# Shaping a minibinder for a Streptomyces peroxiredoxin

A site built mostly from loops poses a mixed chemical problem: oily side chains lie beside charges and exposed backbone, and a binder must make up for the water it displaces from each. The target here, a thioredoxin-dependent peroxiredoxin from Streptomyces, presented such a site to variants of a 64-residue minibinder. All structures and binding effects were computed, and none was measured experimentally.

Target sequence: MARGIQVGDKAPDFTLLSQAGAPVRLYDRLGDGVVVLYFYPKDETRGCTAEACAFRDSHEVFTDAGAEVIGVSSDSVHKHAAFAARHNLPFTLLSDEEGQVRKNYGVPSVLGIIPGRVTYVIDRQGTVRHVFNSLTNMDKHVDDALDVVRNIQTADPV

Starting binder: PPYGFSDREMAILLDALYIGLKDHPEVPERTIERQVRAFSRENRLYDSQQQMIMDVVHNFKANQ

In silico complex, binder last:
């Protein structure tokens, strides 16, 4: 399985628990609008905190553009709840404890042992419109996703 | 694109590397070293940055 999910693919569906302990199904959320789905290695690390805070700081811009930000890692529901509370994260964090959703998306590891950091933008039809893989460039994860969300709304208004 | 990672980018990478090493103690050093060489080529790391990563892996494994 060398190839992960690419632009043009249908995003694999899943249901995972949020930091509130509630089940969240991807395709139910896509019914409400575009989803910015980002996979990250682990709560409370320097890079993951920076990325989450960057998405937080742009939260109103994303929601005004009709998009929902959703983060995914293998941390437990309780770890996600603590992480979100500590950093005032207003968006959903999903617990992929066994890593099955990450595997179904084919999110590549870094150095063979680090879960990768990848952002997908998924339109309401479940089509992946953007994939960005970078362990270190947190601002680009946010800025490129926002550009794509805006392009979707311009080219395909509801 | 510029050569190498910034100091901040290296710090982020090395933080994540330490977590990965702790979480996967079964992966041999030689296997990780192959991945570091491939990663360094893909990201145009300076040789000194590649060596810094190699040194962290070696020191971690030597102290397990």
């Amino acid at each position: 399985m060398a190839r992960g999910i690419q632009v043009g693919d249908k995003a694999p569906d899943f249901t995972l628990l949020s930091q509130a302990g509630a089940p969240v199904r991807l395709y139910d959320r896509l019914g409400d609008g575009v989803v910015v789905l980002y996979f990250y290695p682990k709560d409370e690390t320097r890079g993951c905190t920076a990325e989450a805070c960057a998405f937080r700081d742009s939260h109103e811009v994303f929601t005004d553009a009709g998009a929902e930000v959703i983060g995914v890692s293998s941390d437990s529901v309780h770890k996600h709840a603590a992480f979100a509370a500590r950093h005032n994260l207003p968006f959903t964090l999903l617990s992929d404890e066994e890593g099955q959703v990450r595997k179904n998306y084919g999110v590549p590891s870094v150095l063979g042992i680090i879960p990768g950091r990848v952002t997908y933008v998924i339109d309401r039809q479940g089509t992946v419109r953007h994939v960005f893989n970078s362990l270190t460039n947190m601002d680009k994860h946010v800025d490129d996703a926002l550009d794509v969300v805006r392009n979707i709304q311009t080219a395909d208004p509801v | 694109p510029p050569y190498g990672f910034s100091d901040r980018e290296m710090a982020i990478l090395l933080d994540a590397l330490y977590i990965g090493l702790k979480d996967h103690p079964e992966v041999p050093e030689r296997t990780i070293e192959r991945q570091v060489r491939a990663f360094s080529r893909e990201n145009r790391l300076y040789d000194s940055q590649q060596q810094m990563i190699m040194d962290v892996v070696h020191n971690f494994k030597a102290n397990q």

Each design made substitutions in the incumbent, the best binder so far, and was compared with it.

## Design 1: Leu21 to Phe

Binder Leu21, in helix 1, rested against target Ile113. The prediction was that changing it to Phe weakened binding. The ring still met Ile113, and binder Leu17 gained contact with target Ile113 and Ile114, so the contacts did not explain the loss. The starting binder remained the incumbent.

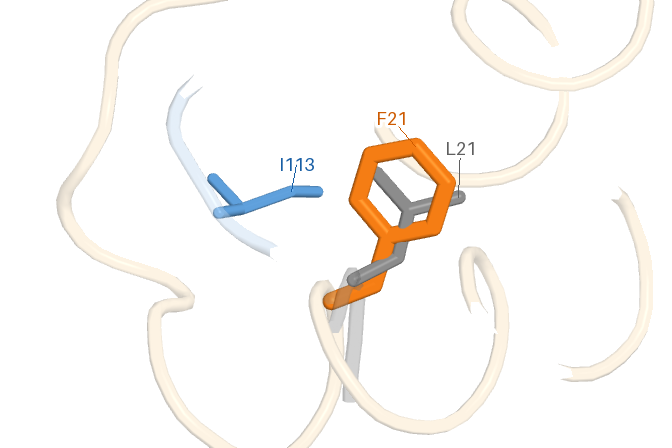
Leu21 to Phe beside target Ile113, with the old side chain gray, the new one orange and the target blue. Each close-up shows one of several predicted models, with close polar atoms joined by dashes; the description keeps to bonds found in a majority of the models.

## Design 2: Asp15 to Glu, Gln35 to Arg

Binder Asp15, in helix 1, formed a salt bridge with target Arg46, while Gln35, in helix 2, lay against target Leu111 and Gly112. With Glu and Arg, the binder ranked above the incumbent in predicted binding, and both substitutions were carried forward.

Glu15 touched target Thr45 and traded the salt bridge for a hydrogen bond to the Arg46 backbone. Arg35 touched target Leu111 and hydrogen-bonded to its backbone. Longer side chains probably brought these backbone groups within reach, though neither substitution was tested alone.

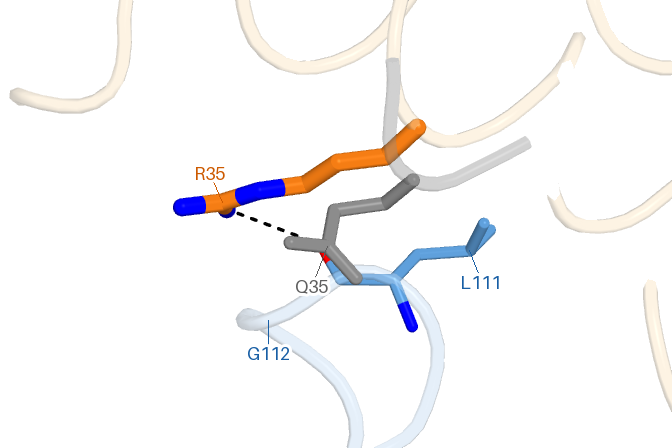
Gln35 to Arg, with target Leu111 and Gly112.

## Design 3: Glu15 to Ile, Arg35 to Met

Binder Glu15 and Arg35 held the backbones of target Arg46 and Leu111. The Ile and Met variant's predicted affinity decreased sharply. Ile15 made no lasting contact, and Met35 lay against target Leu111 and Gly112 without a hydrogen bond. Losing both backbone bonds was the likely cost.

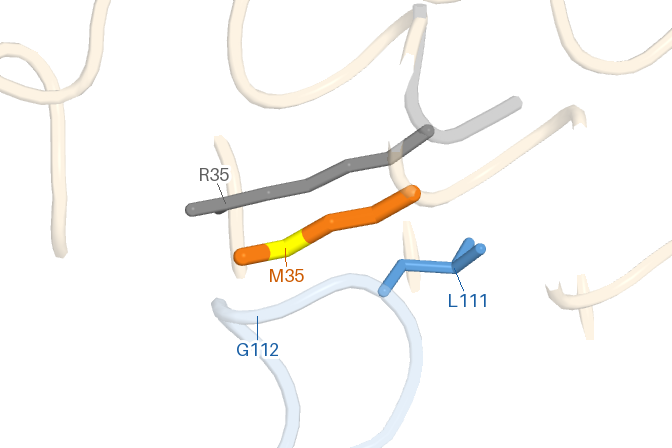
Arg35 to Met, with target Leu111 and Gly112.

## Design 4: Ile12 to His, Leu17 to Phe

In binder helix 1, Ile12 covered target Gly47, Thr136 and Met138, while Leu17 grazed target Leu111, Ile113 and Ile114. Where His and Phe replaced them, computed affinity fell steeply. No reliable bound arrangement emerged. A more polar residue at 12 or crowding at 17 could have been responsible.

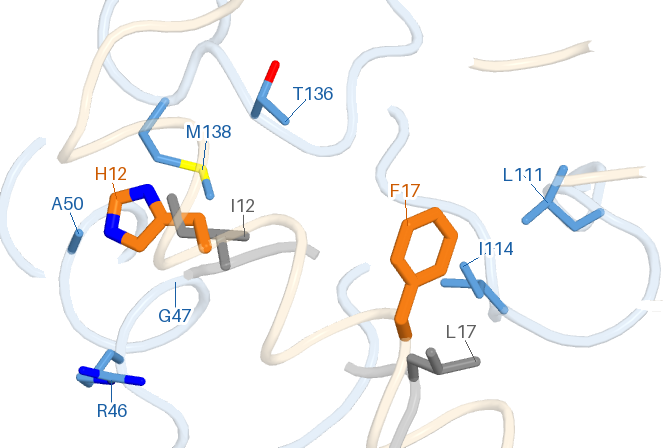
Ile12 to His and Leu17 to Phe, with target Arg46, Gly47, Ala50, Leu111, Ile114, Thr136 and Met138.

## Design 5: Glu9 to His, Leu21 to Gln

Binder Glu9, in helix 1, hydrogen-bonded to target Thr136, and binder Leu21 touched target Ile113. The expectation from modelling was that His and Gln greatly weakened binding. The binder could not be placed with confidence, perhaps because a hydrogen bond and a nonpolar contact were disturbed together.

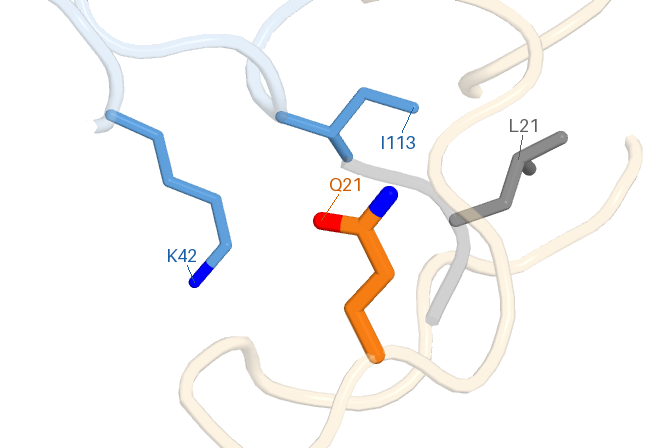
Leu21 to Gln, overlaid on the earlier design's pose, with target Lys42 and Ile113.

## Design 6: Phe5 to Leu, Leu21 to Phe

Phe5, in a binder loop, brushed target Thr136, while binder Leu21 met target Ile113. With Leu at 5 and Phe at 21, the binder was predicted to rank far below the incumbent.

Leu5 had no stable target partner, Phe21 stayed against target Ile113, and binder Ala11 lost its contact with target Arg46. As in design 1, the ring may have fitted less well than Leu, but its share of the loss was unknown.

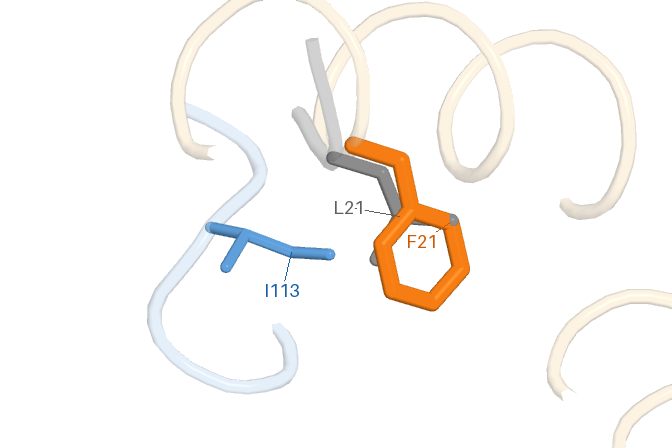
Leu21 to Phe, with target Ile113.

## Design 7: Arg8 to Tyr, Leu13 to Tyr

Both binder residues made light contacts from helix 1, Arg8 with target Ala50 and Met138, and Leu13 with target Ile114 and Leu135. The double Tyr variant's modelled affinity decreased greatly.

Tyr8 only skimmed the surface, Tyr13 settled against target Leu135 and Thr136, and binder Ala11 parted from target Arg46. The bulky rings may have shifted the helix, so that closer contact in one place came at a cost elsewhere.

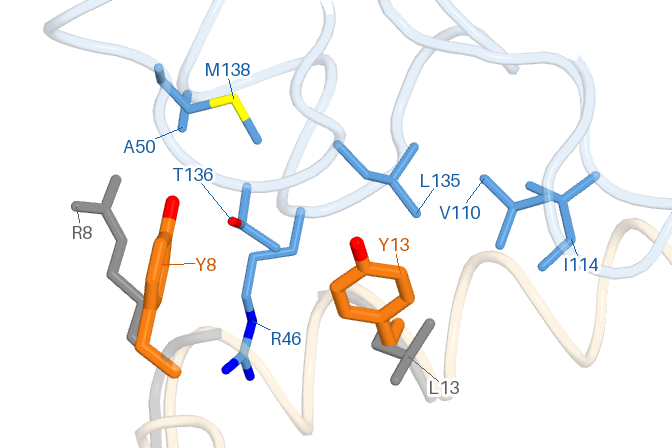
Leu13 to Tyr and Arg8 to Tyr, with target Arg46, Ala50, Val110, Ile114, Leu135, Thr136 and Met138.

## Design 8: Leu13 to His, Arg35 to Asp

Binder Leu13 lightly touched target Ile114 and Leu135, and binder Arg35 bonded to the backbone of target Leu111. Where His and Asp were introduced, predicted affinity dropped a long way.

His13 met target Leu135 and Asp35 still touched target Leu111, but the backbone bond vanished, as did the bond from binder Glu9 to target Thr136. Asp is short and, when charged, cannot donate to a backbone carbonyl, which plausibly contributed.

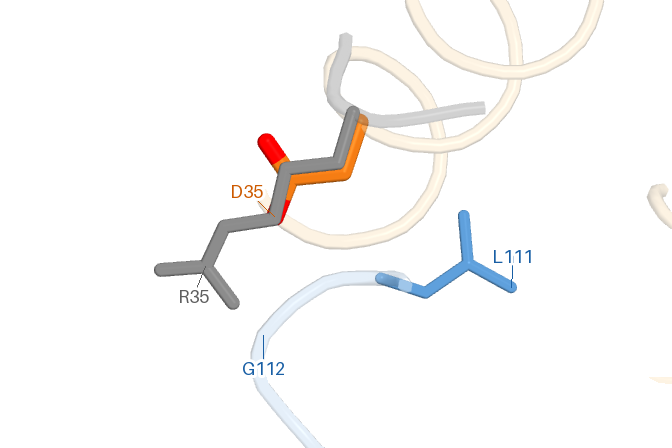
Arg35 to Asp, with target Leu111 and Gly112.

## Design 9: Glu9 to Ile, Leu21 to Asn

Binder Glu9 bonded to target Thr136, and binder Leu21 leaned on target Ile113. The prediction was that Ile and Asn weakened binding severely. No dependable complex was obtained. Chemistry suggested two costs: an Ile side chain cannot form hydrogen bonds, and Asn offers little to a hydrocarbon neighbour.

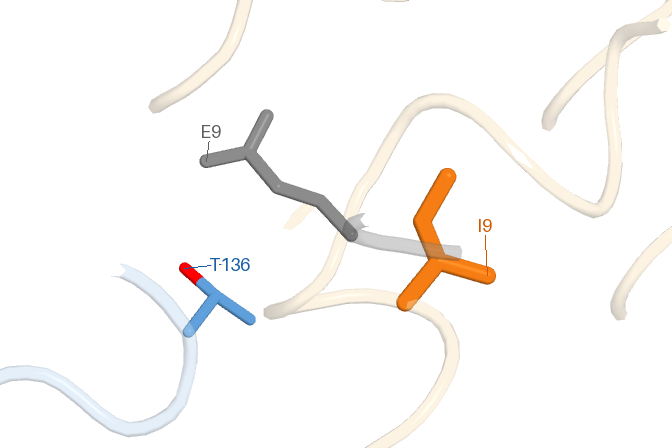
Glu9 to Ile, with target Thr136.

## Design 10: Ala11 to Glu, Leu13 to Ala

In binder helix 1, Ala11 sat against target Arg46, while Leu13 grazed target Ile114 and Leu135. With Glu at 11 and Ala at 13, the binder ranked below the incumbent in computed binding.

Glu11 only brushed target Arg46, forming no salt bridge despite the opposite charge, and Ala13 skimmed target Leu135 and Thr136. New contacts from binder Phe5 to target Thr136 and binder Ala16 to target Leu135 apparently did not compensate.

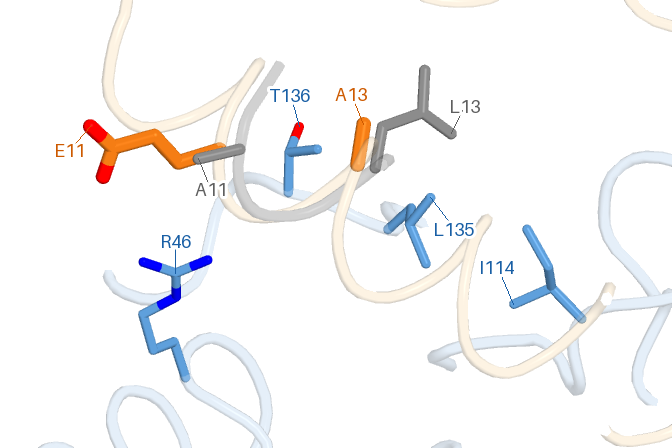
Ala11 to Glu and Leu13 to Ala, with target Arg46, Ile114, Leu135 and Thr136.

## Design 11: Leu13 to Ala, Arg35 to Met

Binder Leu13 lay at the edge of target Ile114 and Leu135, and binder Arg35 held the backbone of target Leu111. The Ala and Met variant's expected affinity decreased steeply.

Ala13 made only faint contacts, and Met35 touched target Leu111 and Gly112 without the hydrogen bond. The loss exceeded that of design 10, which shared Ala13, hinting that Arg35 mattered, although the two designs also differed at position 11.

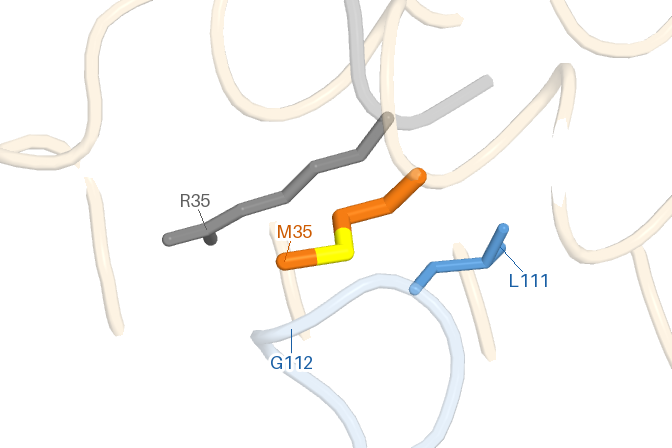
Arg35 to Met, with target Leu111 and Gly112.

## Design 12: Glu15 to Leu, Arg35 to Tyr

Binder Glu15 and Arg35 supplied the hydrogen bonds to the backbones of target Arg46 and Leu111. Where Leu and Tyr took their places, modelled affinity plunged. The binder's placement was too uncertain for contacts to be read, but the result agreed with design 3 in suggesting that this pair needed long, polar side chains.

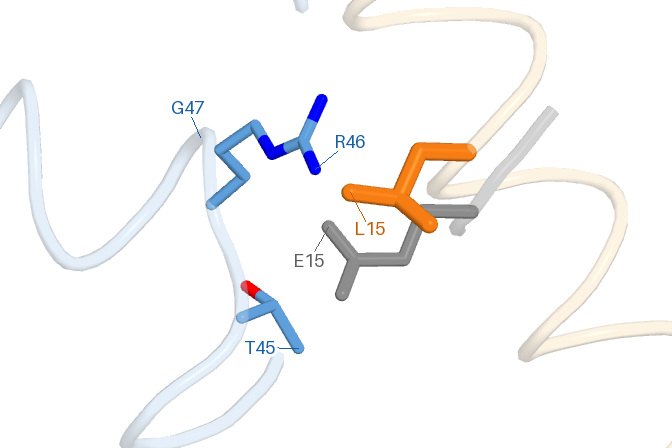
Glu15 to Leu, with target Thr45, Arg46 and Gly47.

## Design 13: Ile32 to Met

Binder Ile32, in helix 2, had only glancing contact with target Ile113 in the incumbent, still design 2. The calculations suggested that Met strengthened binding, and it was carried forward.

Met32 made firmer contact with target Ile113, although binder Val27 lost that residue and binder Val36 lost target Leu111. The flexible, unbranched side chain probably reached the loop more easily than Ile did.

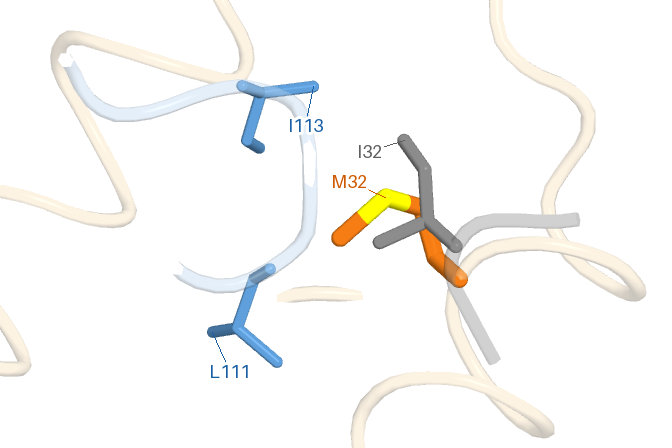
Ile32 to Met, with target Leu111 and Ile113.

## Design 14: Ala16 to Leu, Asp47 to Tyr

Binder Ala16, in helix 1, touched target Ile114, while binder Asp47, in helix 3, had no consistent target contact. With Leu and Tyr, the binder was predicted to rank above the incumbent, and both were kept.

Leu16 spanned target Pro41, Thr45, Ile114 and Leu135. Binder Glu15 lost some packing against target Arg46 but kept its hydrogen bond, and Tyr47 found no steady partner. Filling space at 16 was the likelier explanation, though an indirect effect of Tyr47 was not excluded.

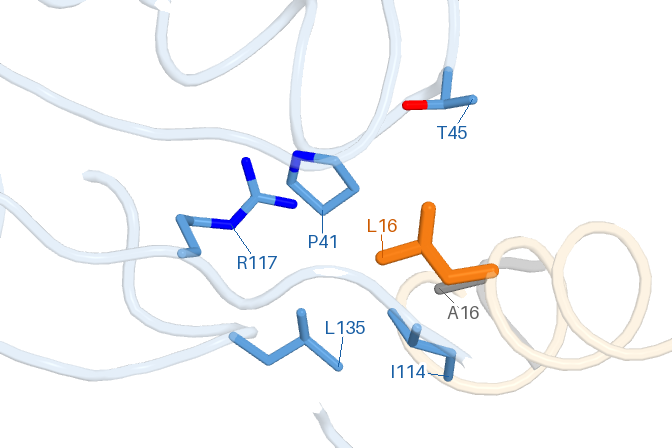
Ala16 to Leu, with target Pro41, Thr45, Ile114, Arg117 and Leu135.

## Design 15: Leu17 to Lys

Binder Leu17 only brushed target Leu111, Ile113 and Ile114. The Lys variant's computed affinity decreased drastically, and no trustworthy binding position emerged. A charge among these oily groups was probably costly to bury, or it disturbed the binder's own packing. Light contact did not make this position free to vary.

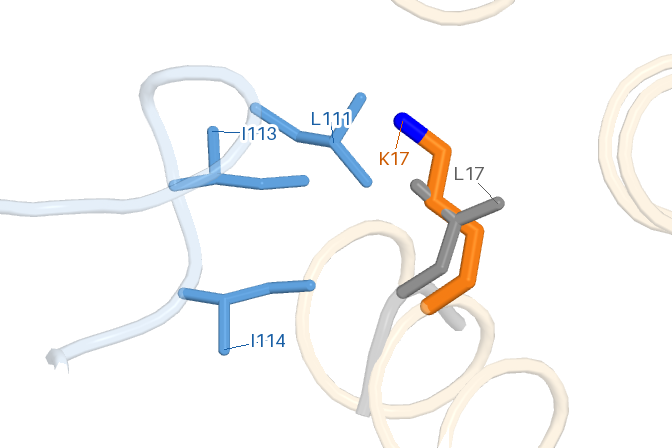
Leu17 to Lys, with target Leu111, Ile113 and Ile114.

## Design 16: Leu16 to Val

Binder Leu16 nestled among target Pro41, Thr45, Ile114 and Leu135. Where Val replaced it, predicted affinity fell.

Val16 no longer reached target Thr45, and binder Ala11 and Ile12 both lost contact with target Arg46. This single substitution supported a role for Leu16 itself, probably through its reach, and perhaps because Leu suits a helix better than the beta-branched Val.

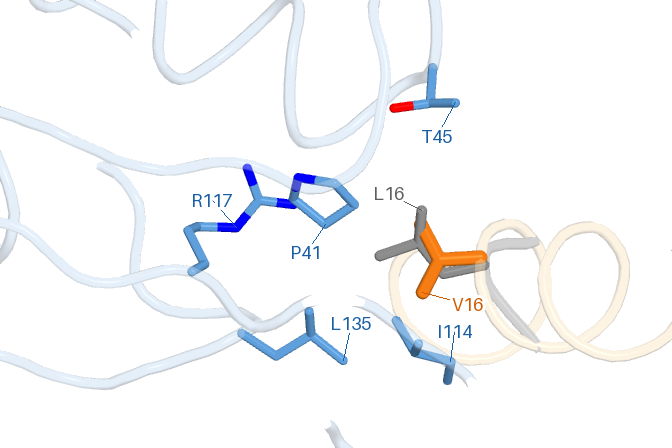
Leu16 to Val, with target Pro41, Thr45, Ile114, Arg117 and Leu135.

## Design 17: Ile12 to Trp

Binder Ile12 lay across target Arg46, Gly47, Thr136 and Met138. The prediction was that Trp left binding about unchanged, so Ile stayed.

Trp12 kept those partners and added target Ala50, while target Arg46 gained packing from binder Glu15 and lost it from binder Ala11. The surface seemed to have room for a large ring without rewarding it.

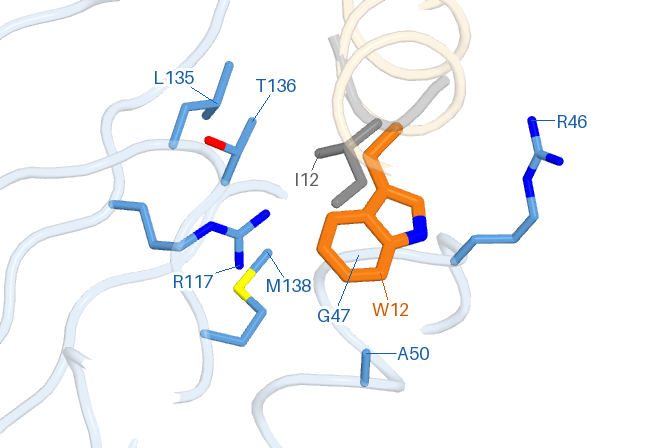
Ile12 to Trp, with target Arg46, Gly47, Ala50, Arg117, Leu135, Thr136 and Met138.

## Design 18: Arg8 to Phe, Arg35 to Val

Binder Arg8 grazed target Ala50 and Met138, and binder Arg35 bonded to the backbone of target Leu111. With Phe and Val, the binder ranked far below the incumbent in modelled binding.

Phe8 met target Arg46, which binder Ile12 no longer touched, and Val35 contacted target Leu111 without a hydrogen bond. Losing that bond was again a plausible cause, though Phe8 may have shared the blame.

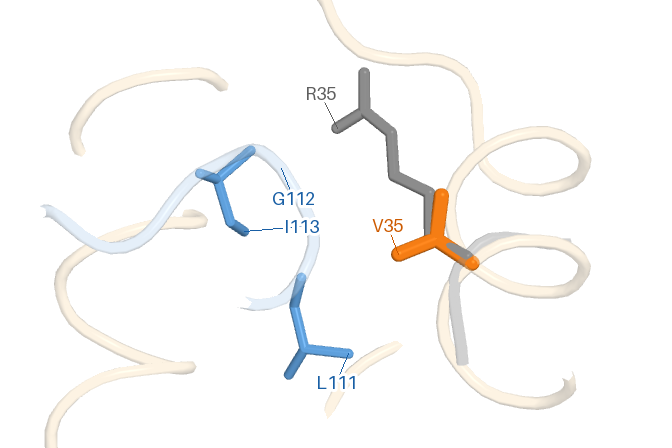
Arg35 to Val, with target Leu111, Gly112 and Ile113.

## Design 19: Ile19 to His

Binder Ile19, in helix 1, rested on target Lys42. The His variant's predicted affinity was roughly maintained, and the incumbent stood.

His19 kept that contact, binder Glu15 gained a salt bridge with target Arg46, and binder Ile12 lost target Thr136. The gain and the loss may have offset each other.

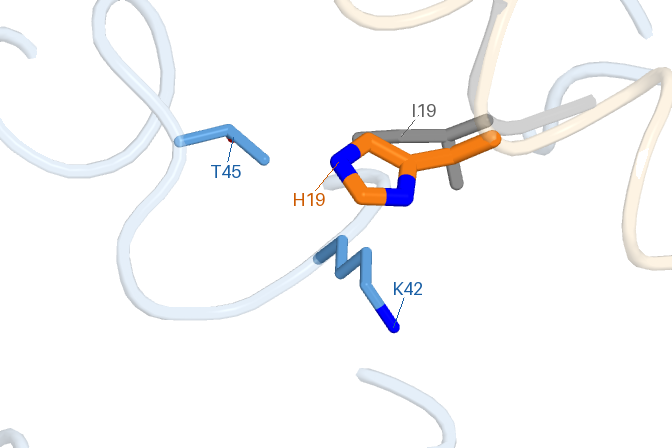
Ile19 to His, with target Lys42 and Thr45.

## What this target wanted from a binder

The best overall was design 14, which ranked far above the start in predicted binding and had a confidently modelled interface. It carried Asp15 to Glu, Ala16 to Leu, Ile32 to Met, Gln35 to Arg and Asp47 to Tyr.

Final binder: PPYGFSDREMAILLELLYIGLKDHPEVPERTMERRVRAFSRENRLYYSQQQMIMDVVHNFKANQ

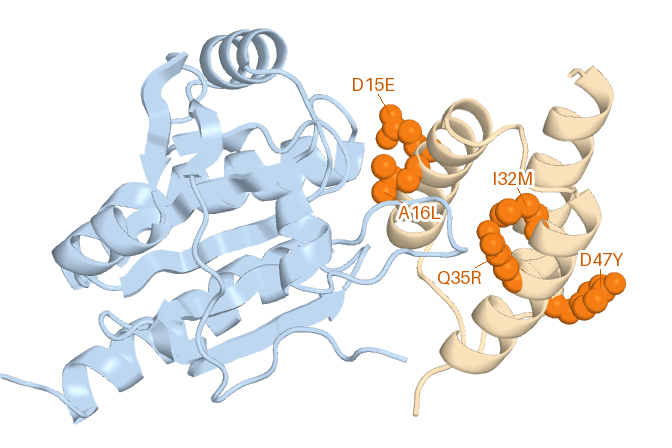
The whole final complex, with the target pale blue, the binder pale orange and the side chains that differ from the start as orange spheres.

The predictions favored a well-fitted nonpolar centre: binder Leu16 among target Pro41, Thr45, Ile114 and Leu135, and binder Leu21 and Met32 against target Ile113, with binder Leu17 alongside. Binder His24 also touched target Ile113, and binder Phe39 covered target Val110 and Leu111, but neither was varied. Position 12 accepted Ile or Trp, and position 19 Ile or His.

Around that centre, they favored long, hydrogen-bonding side chains on the binder: Glu9 for target Thr136, and Glu15 and Arg35 for the backbones of target Arg46 and Leu111. This evidence came entirely from paired substitutions.

The clearest things to avoid, each predicted to weaken binding on its own, were Lys at 17, Phe at 21 and the shorter Val at 16. Less certainly, because other substitutions accompanied them, the predictions also disfavored polar residues at 21, aromatic rings at 8, replacing Leu13, and giving up the hydrogen bonds to the target's backbone.